# Substitutions in a minibinder against a FAS1-like dehydratase domain

The target is a FAS1-like dehydratase domain-containing protein.

Target sequence: MRRPGDCGAQAPRPRHLRSPELRAIASVAGRGDPPGDLTIDSEQAAAFARALGADPGLGVPPTYAAVYALGATARQLFEDQEAAVDFANLLHAEQEFEWERQARPGEAVTARGRVTSDSERRGTRFIRFETEVTAAEGAPLCRSRTLFVVRGSGG

Starting binder sequence: MIKIILKFGELVAKVYSLNPELIKEVKSFLKKLLENPEDYEIVVEPFEDGDEKYAVFSVYPKQ

Folding the sequences together gives this model.
């Protein structure tokens, strides 16, 4: 019982957004766009809203930042072979989003991501990743902070 | 300004809003991030702490 901050009688399984789900999110964001710049696709945002039971007429769902902020910028990390991230053992451990406002369908934004820490402890790798999203004129729109945990692989 | 914090290792999320439509959206979003969402129940509790209003989402295994 190392970490009993759990939900029940059994040790809670670490939260995981499996690598395929995260890669699917990343593969949608920024397709064909230059690095950093992207357009929030109106049809995809509306489909995302409907899949969540949200009304697409209320704008881009805040949780769509998983696509236009995290997904759009984390792709570089997943495609960087020198980073040697073992995606089969990657867990999405923590996610933080903060918005100045709701994005608009069709809006052009700039997303800039970076790894802010990359450490290893007892065979587990901890990667902190941050994204800042700005609207036209450079106005702040959204920030994303992510903790990835890579289990069991030598880094 | 809206802020969402998800801590998957602790099976908890915090959303700094009591807007029912956002709460519904986040609940659905969490279910899509779970490997086996049918095996879990998500309990939502509202809180107020001074001027801060937030909802805490706790994820429990179903029996």
């Amino acid at each position: 019982m190392r970490r009993p901050g759990d939900c029940g009688a059994q040790a809670p399984r670490p939260r995981h957004l499996r690598s395929p789900e995260l890669r699917a999110i990343a593969s949608v964001a920024g397709r064909g766009d230059p690095p950093g710049d992207l357009t929030i696709d109106s049809e995809q945002a509306a489909a995302f809203a409907r899949a969540l039971g949200a009304d697409p007429g209320l704008g881009v769902p805040p949780t769509y930042a998983a696509v236009y902020a995290l997904g759009a910028t984390a792709r570089q990390l997943f495609e960087d072979q020198e980073a040697a991230v073992d995606f089969a053992n990657l867990l999405h451990a923590e996610q933080e989003f903060e918005w100045e406002r709701q994005a608009r369908p069709g809006e052009a934004v700039t997303a800039r991501g970076r790894v802010t820490s990359d450490s290893e402890r007892r065979g587990t790798r901890f990667i902190r990743f941050e994204t800042e999203v700005t609207a036209a004129e450079g106005a702040p729109l959204c920030r994303s902070r992510t903790l990835f945990v890579v289990r069991g692989s030598g880094g | 300004m809206i802020k969402i914090i998800l801590k998957f290792g602790e099976l908890v999320a915090k959303v700094y809003s009591l807007n029912p439509e956002l709460i519904k959206e986040v609940k659905s979003f969490l279910k899509k991030l779970l490997e086996n969402p049918e095996d879990y129940e998500i309990v939502v509790e509202p809180f107020e702490d001074g001027d801060e209003k937030y909802a805490v989402f706790s994820v429990y295994p179903k029996q």

Every structure here, like every gain, loss or tie, is a computational estimate rather than a measurement.

## Candidate 1: I to V at position 4

What does changing I to V at position 4, in the binder's first strand, do?

Result: The candidate scores below the starting design, our first template. Like isoleucine, valine forms a backbone hydrogen bond with target F97 and rests against target W99, but the binder shifts. Being one carbon smaller, valine may fill the space less well.

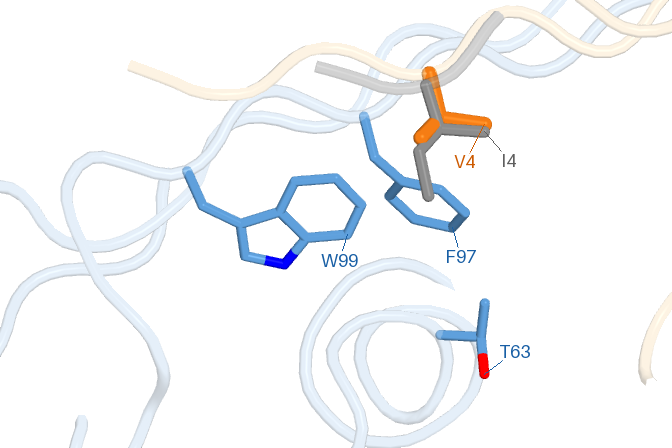
I to V at position 4 near target T63, F97 and W99, with the old side chain gray, the new one orange and target residues blue. The close-ups each come from a single predicted structure, whose polar contacts are dashed; only those that persist from model to model count as bonds in the text.

## Candidate 2: F to D at position 8

How does F to D at position 8, in the loop after that strand, fare?

Result: By the model, it is far less likely to bind. Binder F8 lies against target H92 and A93 and shares a backbone hydrogen bond with A93. With aspartate, the binder cannot be placed reliably, perhaps because a small charged group cannot replace the ring's broad nonpolar surface.

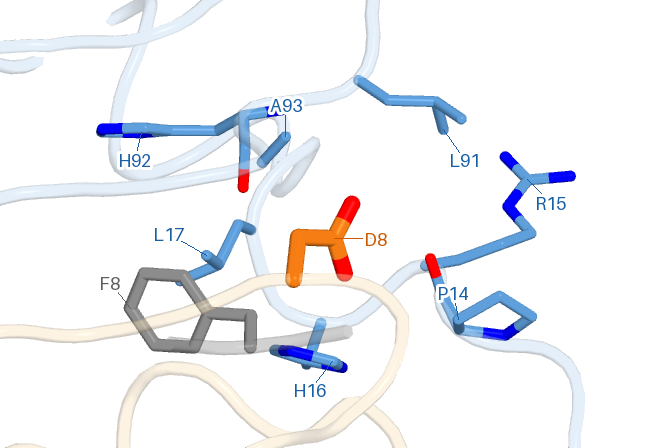
F to D at position 8, with target residues including L91, H92 and A93.

## Candidate 3: I to F at position 2

What follows from I to F at position 2, early in the first strand?

Result: This one scores below the template. Phenylalanine keeps isoleucine's backbone hydrogen bond and contact with target W99 and also reaches target P62. The binder moves, bringing its M1 against target E100 and its E25 against target L52. These additions do not explain the drop, though the bulkier ring may force a poorer fit.

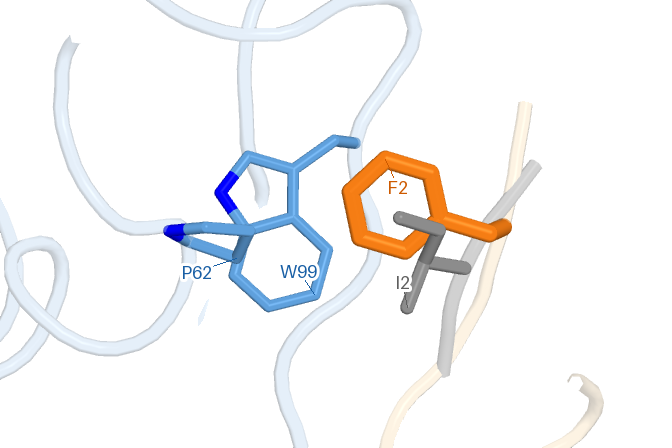
I to F at position 2, beside target P62 and W99.

## Candidate 4: L to D at position 11

And L to D at position 11, in the binder's second strand?

Result: The score falls far below the template's. Binder L11 only grazes target P12, yet the aspartate variant has no dependable placement. So faint a contact explains little; aspartate, a poor strand former, may disturb the binder's own fold.

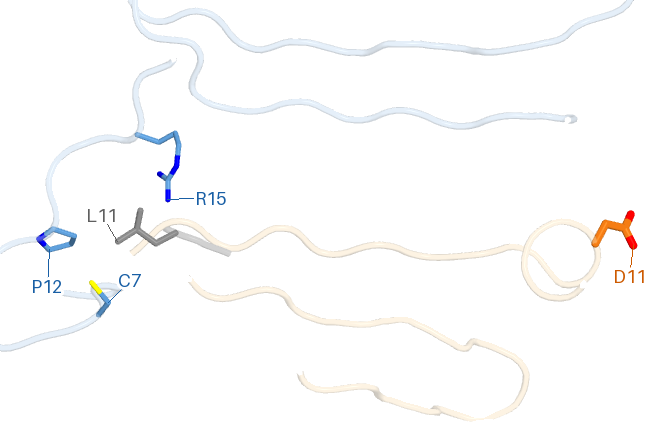
L to D at position 11, overlaid on the template's pose, near target C7, P12 and R15.

## Candidate 5: F to K at position 8

What happens with F to K at loop position 8?

Result: Binding is much less likely, by the model, and the binder's position becomes uncertain. Both charges have now fared badly here, which suggests that what matters is losing the ring against target H92 and A93.

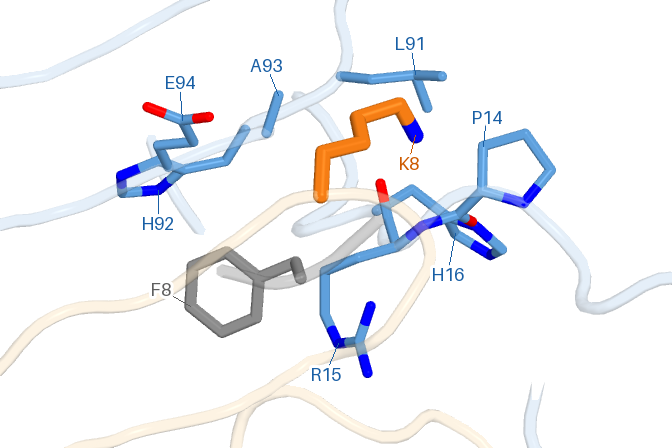
F to K at position 8, overlaid on the template's pose, with target residues including H92, A93 and E94.

## Candidate 6: K to Q at position 3

How does the first strand respond to K to Q at position 3?

Result: The candidate scores far below the template. Binder K3 lies along target E96 and E98, forming a salt bridge with E96. Glutamine is polar but uncharged, and no trustworthy complex emerges, plausibly because this acidic patch needs a positive partner.

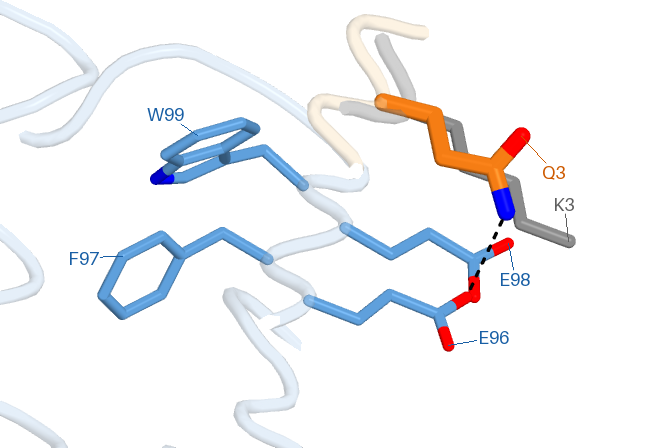
K to Q at position 3, facing target E96, F97, E98 and W99.

## Candidate 7: V to Q at position 26

What about V to Q at position 26, in the binder's first helix?

Result: The model rates it far less likely to bind. Binder V26 merely brushes target T63, but with glutamine the binding arrangement is unresolved. The contacts offer little explanation; valine may help hold the helix against the binder's core.

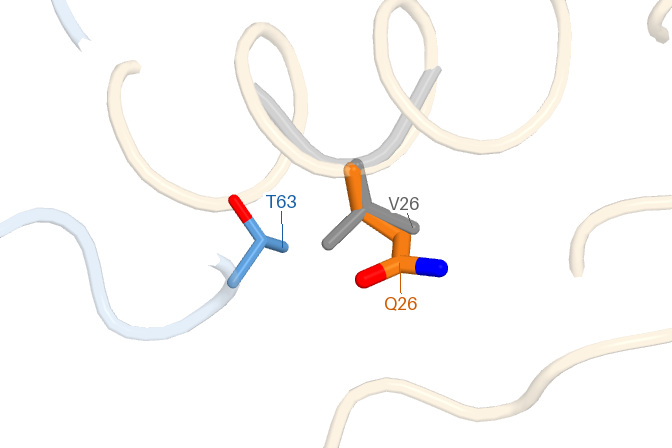
V to Q at position 26, overlaid on the template's pose, near target T63.

## Candidate 8: E to D at position 25

Where does E to D at position 25, in the same helix, leave the design?

Result: It lands far below the template. Binder E25 sits against target P61 and T63 and hydrogen bonds to both the backbone and side chain of T63. The aspartate variant cannot be positioned with confidence. It keeps the charge but is one carbon shorter, so reach probably matters.

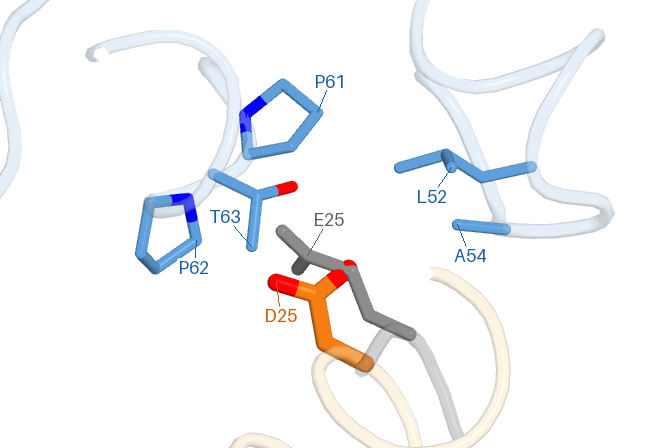
E to D at position 25, among target L52, A54, P61, P62 and T63.

## Candidate 9: K to Y at position 3

What is the effect of K to Y at strand position 3?

Result: This candidate is much less likely to bind, by the model, and has no reliable placement. Tyrosine suits strands, but like glutamine it cannot form lysine's salt bridge with target E96. The missing charge is a likely common cause.

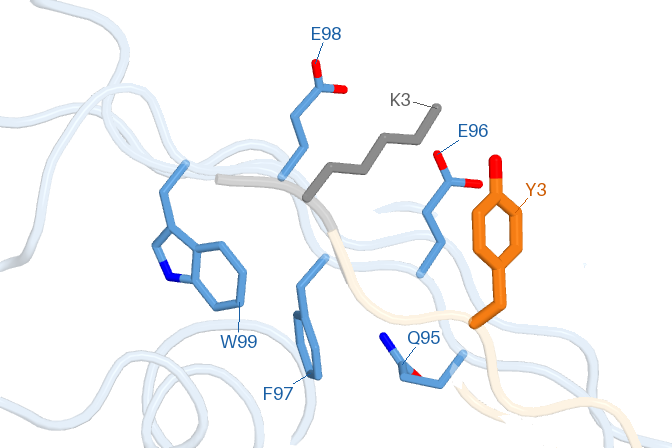
K to Y at position 3, overlaid on the template's pose, with target Q95 through W99.

## Candidate 10: L to Q at position 33

How does L to Q at position 33, late in the first helix, compare?

Result: It scores above the template. Binder L33 has no consistent target contact, whereas glutamine lightly touches target L17, R18 and L22, and binder E25 gains a contact with target L52. A polar side chain may suit this edge of the interface, though such small changes leave the cause uncertain. This candidate becomes the template.

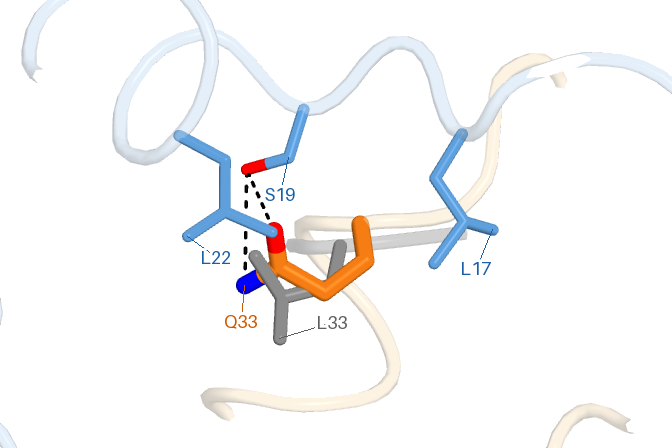
L to Q at position 33, near target L17, S19 and L22.

## Candidate 11: E to D at position 25

With Q33 in place, what does E to D at position 25 do?

Result: It scores far below the new template. Binder E25 now touches target L52 as well as P61 and T63, and keeps both hydrogen bonds to T63. Aspartate again leaves the complex uncertain, supporting the inference that the site needs glutamate's length.

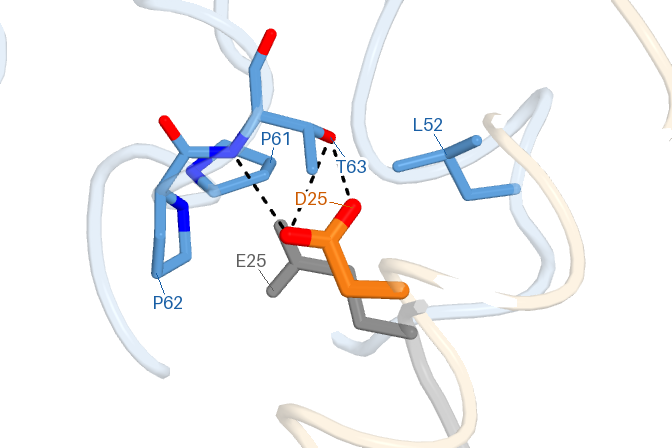
E to D at position 25, with target L52, P61, P62 and T63.

## Candidate 12: K to E at position 32

What comes of K to E at position 32, in the first helix?

Result: The score is about level with the template's. Binder K32 rests on target A51 and L52, while glutamate only skims L52, and binder E25 loses its own L52 contact. Neither these contacts nor the positive charge seems essential. The template keeps K32.

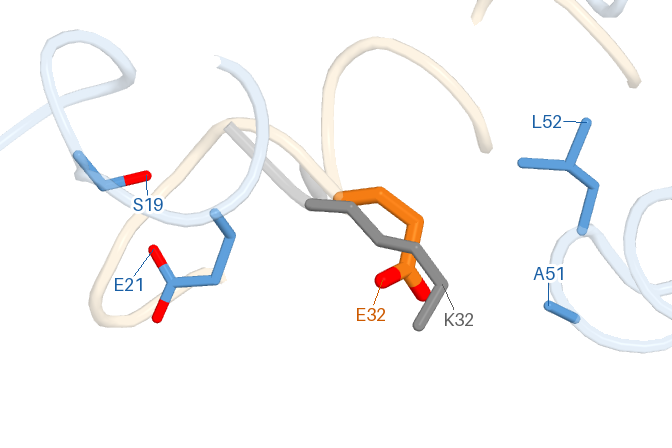
K to E at position 32, near target S19, E21, A51 and L52.

## Candidate 13: L to F at position 6

How does L to F at position 6, in the first strand, turn out?

Result: By the model, the candidate is more likely to bind. Phenylalanine retains leucine's backbone hydrogen bond and contact with target Q95, and adds a contact with target F97. The larger ring probably buries more nonpolar surface while preserving the strand pairing. The template now carries F6 and Q33.

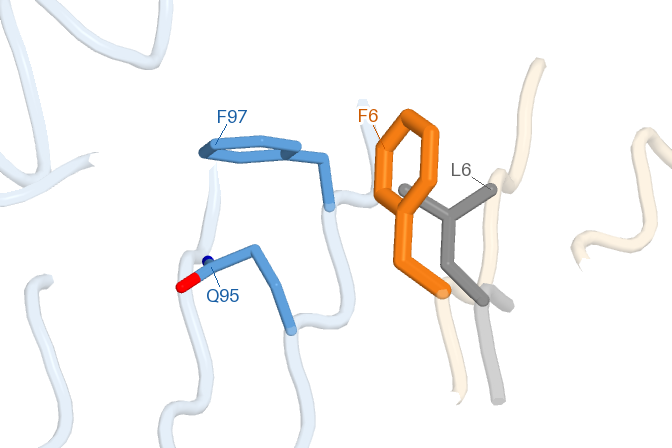
L to F at position 6, beside target Q95 and F97.

## Candidate 14: K to L at position 32

What does K to L at helix position 32 bring?

Result: It roughly ties with the template. Lysine's contacts with target A51 and L52 give way to a hydrogen bond from the binder's backbone to target R18, while binder F29 picks up target L52. The position appears tolerant, and the substitution is not carried forward.

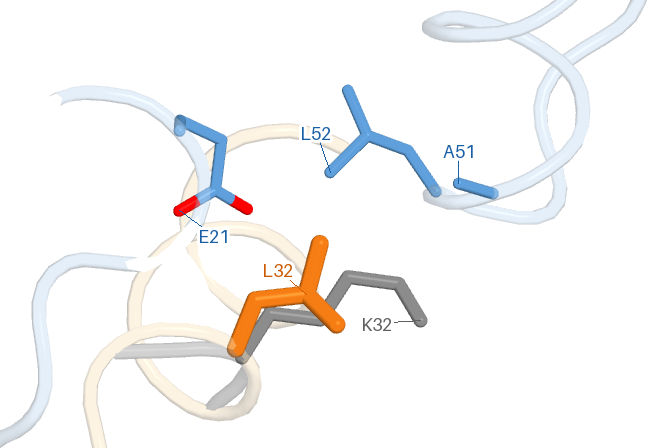
K to L at position 32, with the template overlaid on the candidate's pose, near target E21, A51 and L52.

## Candidate 15: I to V at position 4

With F6 and Q33 present, how does I to V at position 4 fare?

Result: The candidate scores below the template. As before, the backbone hydrogen bond to target F97 and the contact with target W99 survive, but the binder sits differently. Isoleucine's extra carbon may help seat the strand.

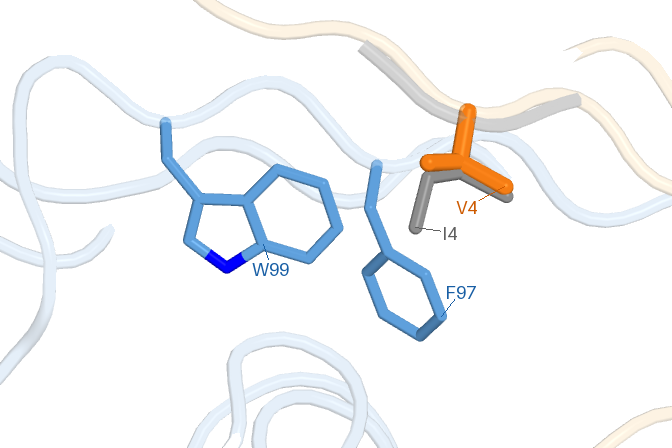
I to V at position 4, with target F97 and W99.

## Candidate 16: F to K at position 8

What does F to K at position 8 do on this template?

Result: The model makes binding far less likely. Lysine keeps the backbone hydrogen bond and contact with target A93 but loses target H92. The binder shifts, breaking the salt bridge from its K7 to target E94 and the contact from its E21 to target L58. The ring seems to steady the wider interface.

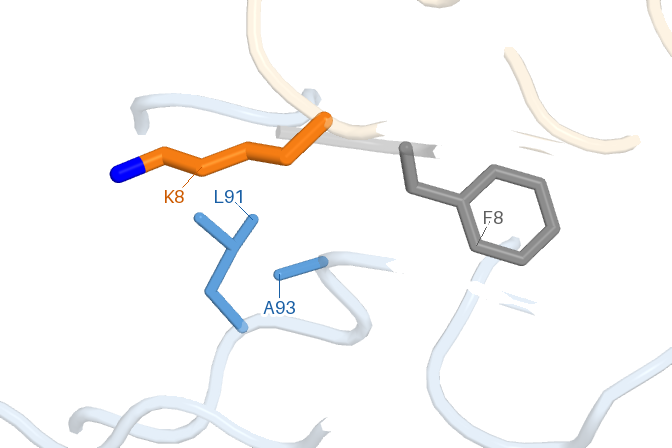
F to K at position 8, with the template overlaid on the candidate's pose, near target L91 and A93.

## Candidate 17: F to I at position 29

What happens with F to I at position 29, in the first helix?

Result: It scores far below the template. Binder F29 nestles against target F48, T63 and A66, and with isoleucine no convincing placement is found. Isoleucine is also hydrophobic, so the ring's size and flat shape probably matter.

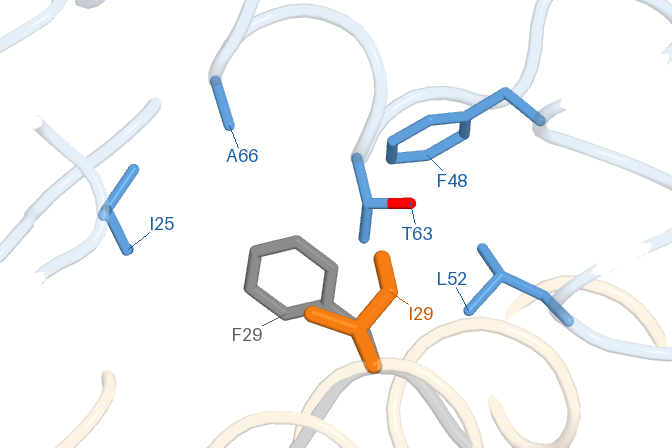
F to I at position 29, overlaid on the template's pose, with target I25, F48, L52, T63 and A66.

## The final design

The best design is candidate 13, which combines L to Q at position 33 with L to F at position 6. It scores far above the starting design, and its interface is predicted with confidence.

Final binder sequence: MIKIIFKFGELVAKVYSLNPELIKEVKSFLKKQLENPEDYEIVVEPFEDGDEKYAVFSVYPKQ

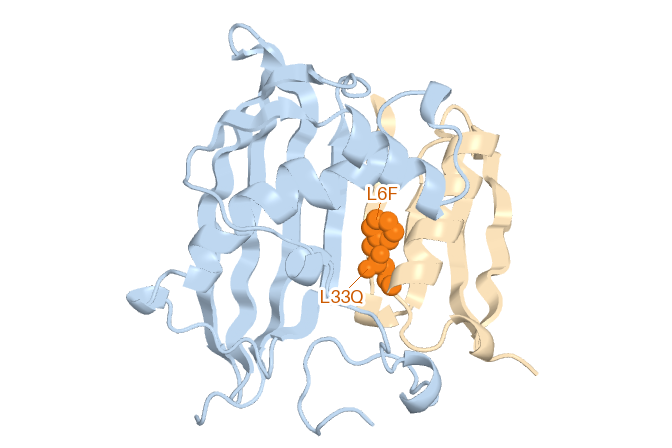
The final complex, with the target pale blue, the binder pale orange and the substituted side chains as orange spheres.

## What this target wants from a binder

The predictions favor a binder strand paired with the target's strand, with backbone hydrogen bonds from binder positions 2, 4, 6 and 8 to target W99, F97, Q95 and A93. They prefer isoleucine at 2 and 4, against target W99, and phenylalanine at 6 and 8, against target F97 and H92 respectively. Position 3 favors positively charged lysine opposite target E96. Binder K7 makes a similar salt bridge with target E94, though it was never varied.

On the binder's helix, the predictions favor glutamate at 25 to hydrogen bond with target T63, and phenylalanine at 29 against target F48, T63 and A66. At the margin, glutamine is preferred to leucine at 33, while 32 accepts lysine, glutamate or leucine.

The changes to avoid, by the model, are smaller side chains at 4, 25 or 29, a bulky ring at 2, a charge at 8 and loss of the charge at 3. Binder L11 and V26 are also best kept hydrophobic: they hardly meet the target, but may support the fold that presents the strand and helix.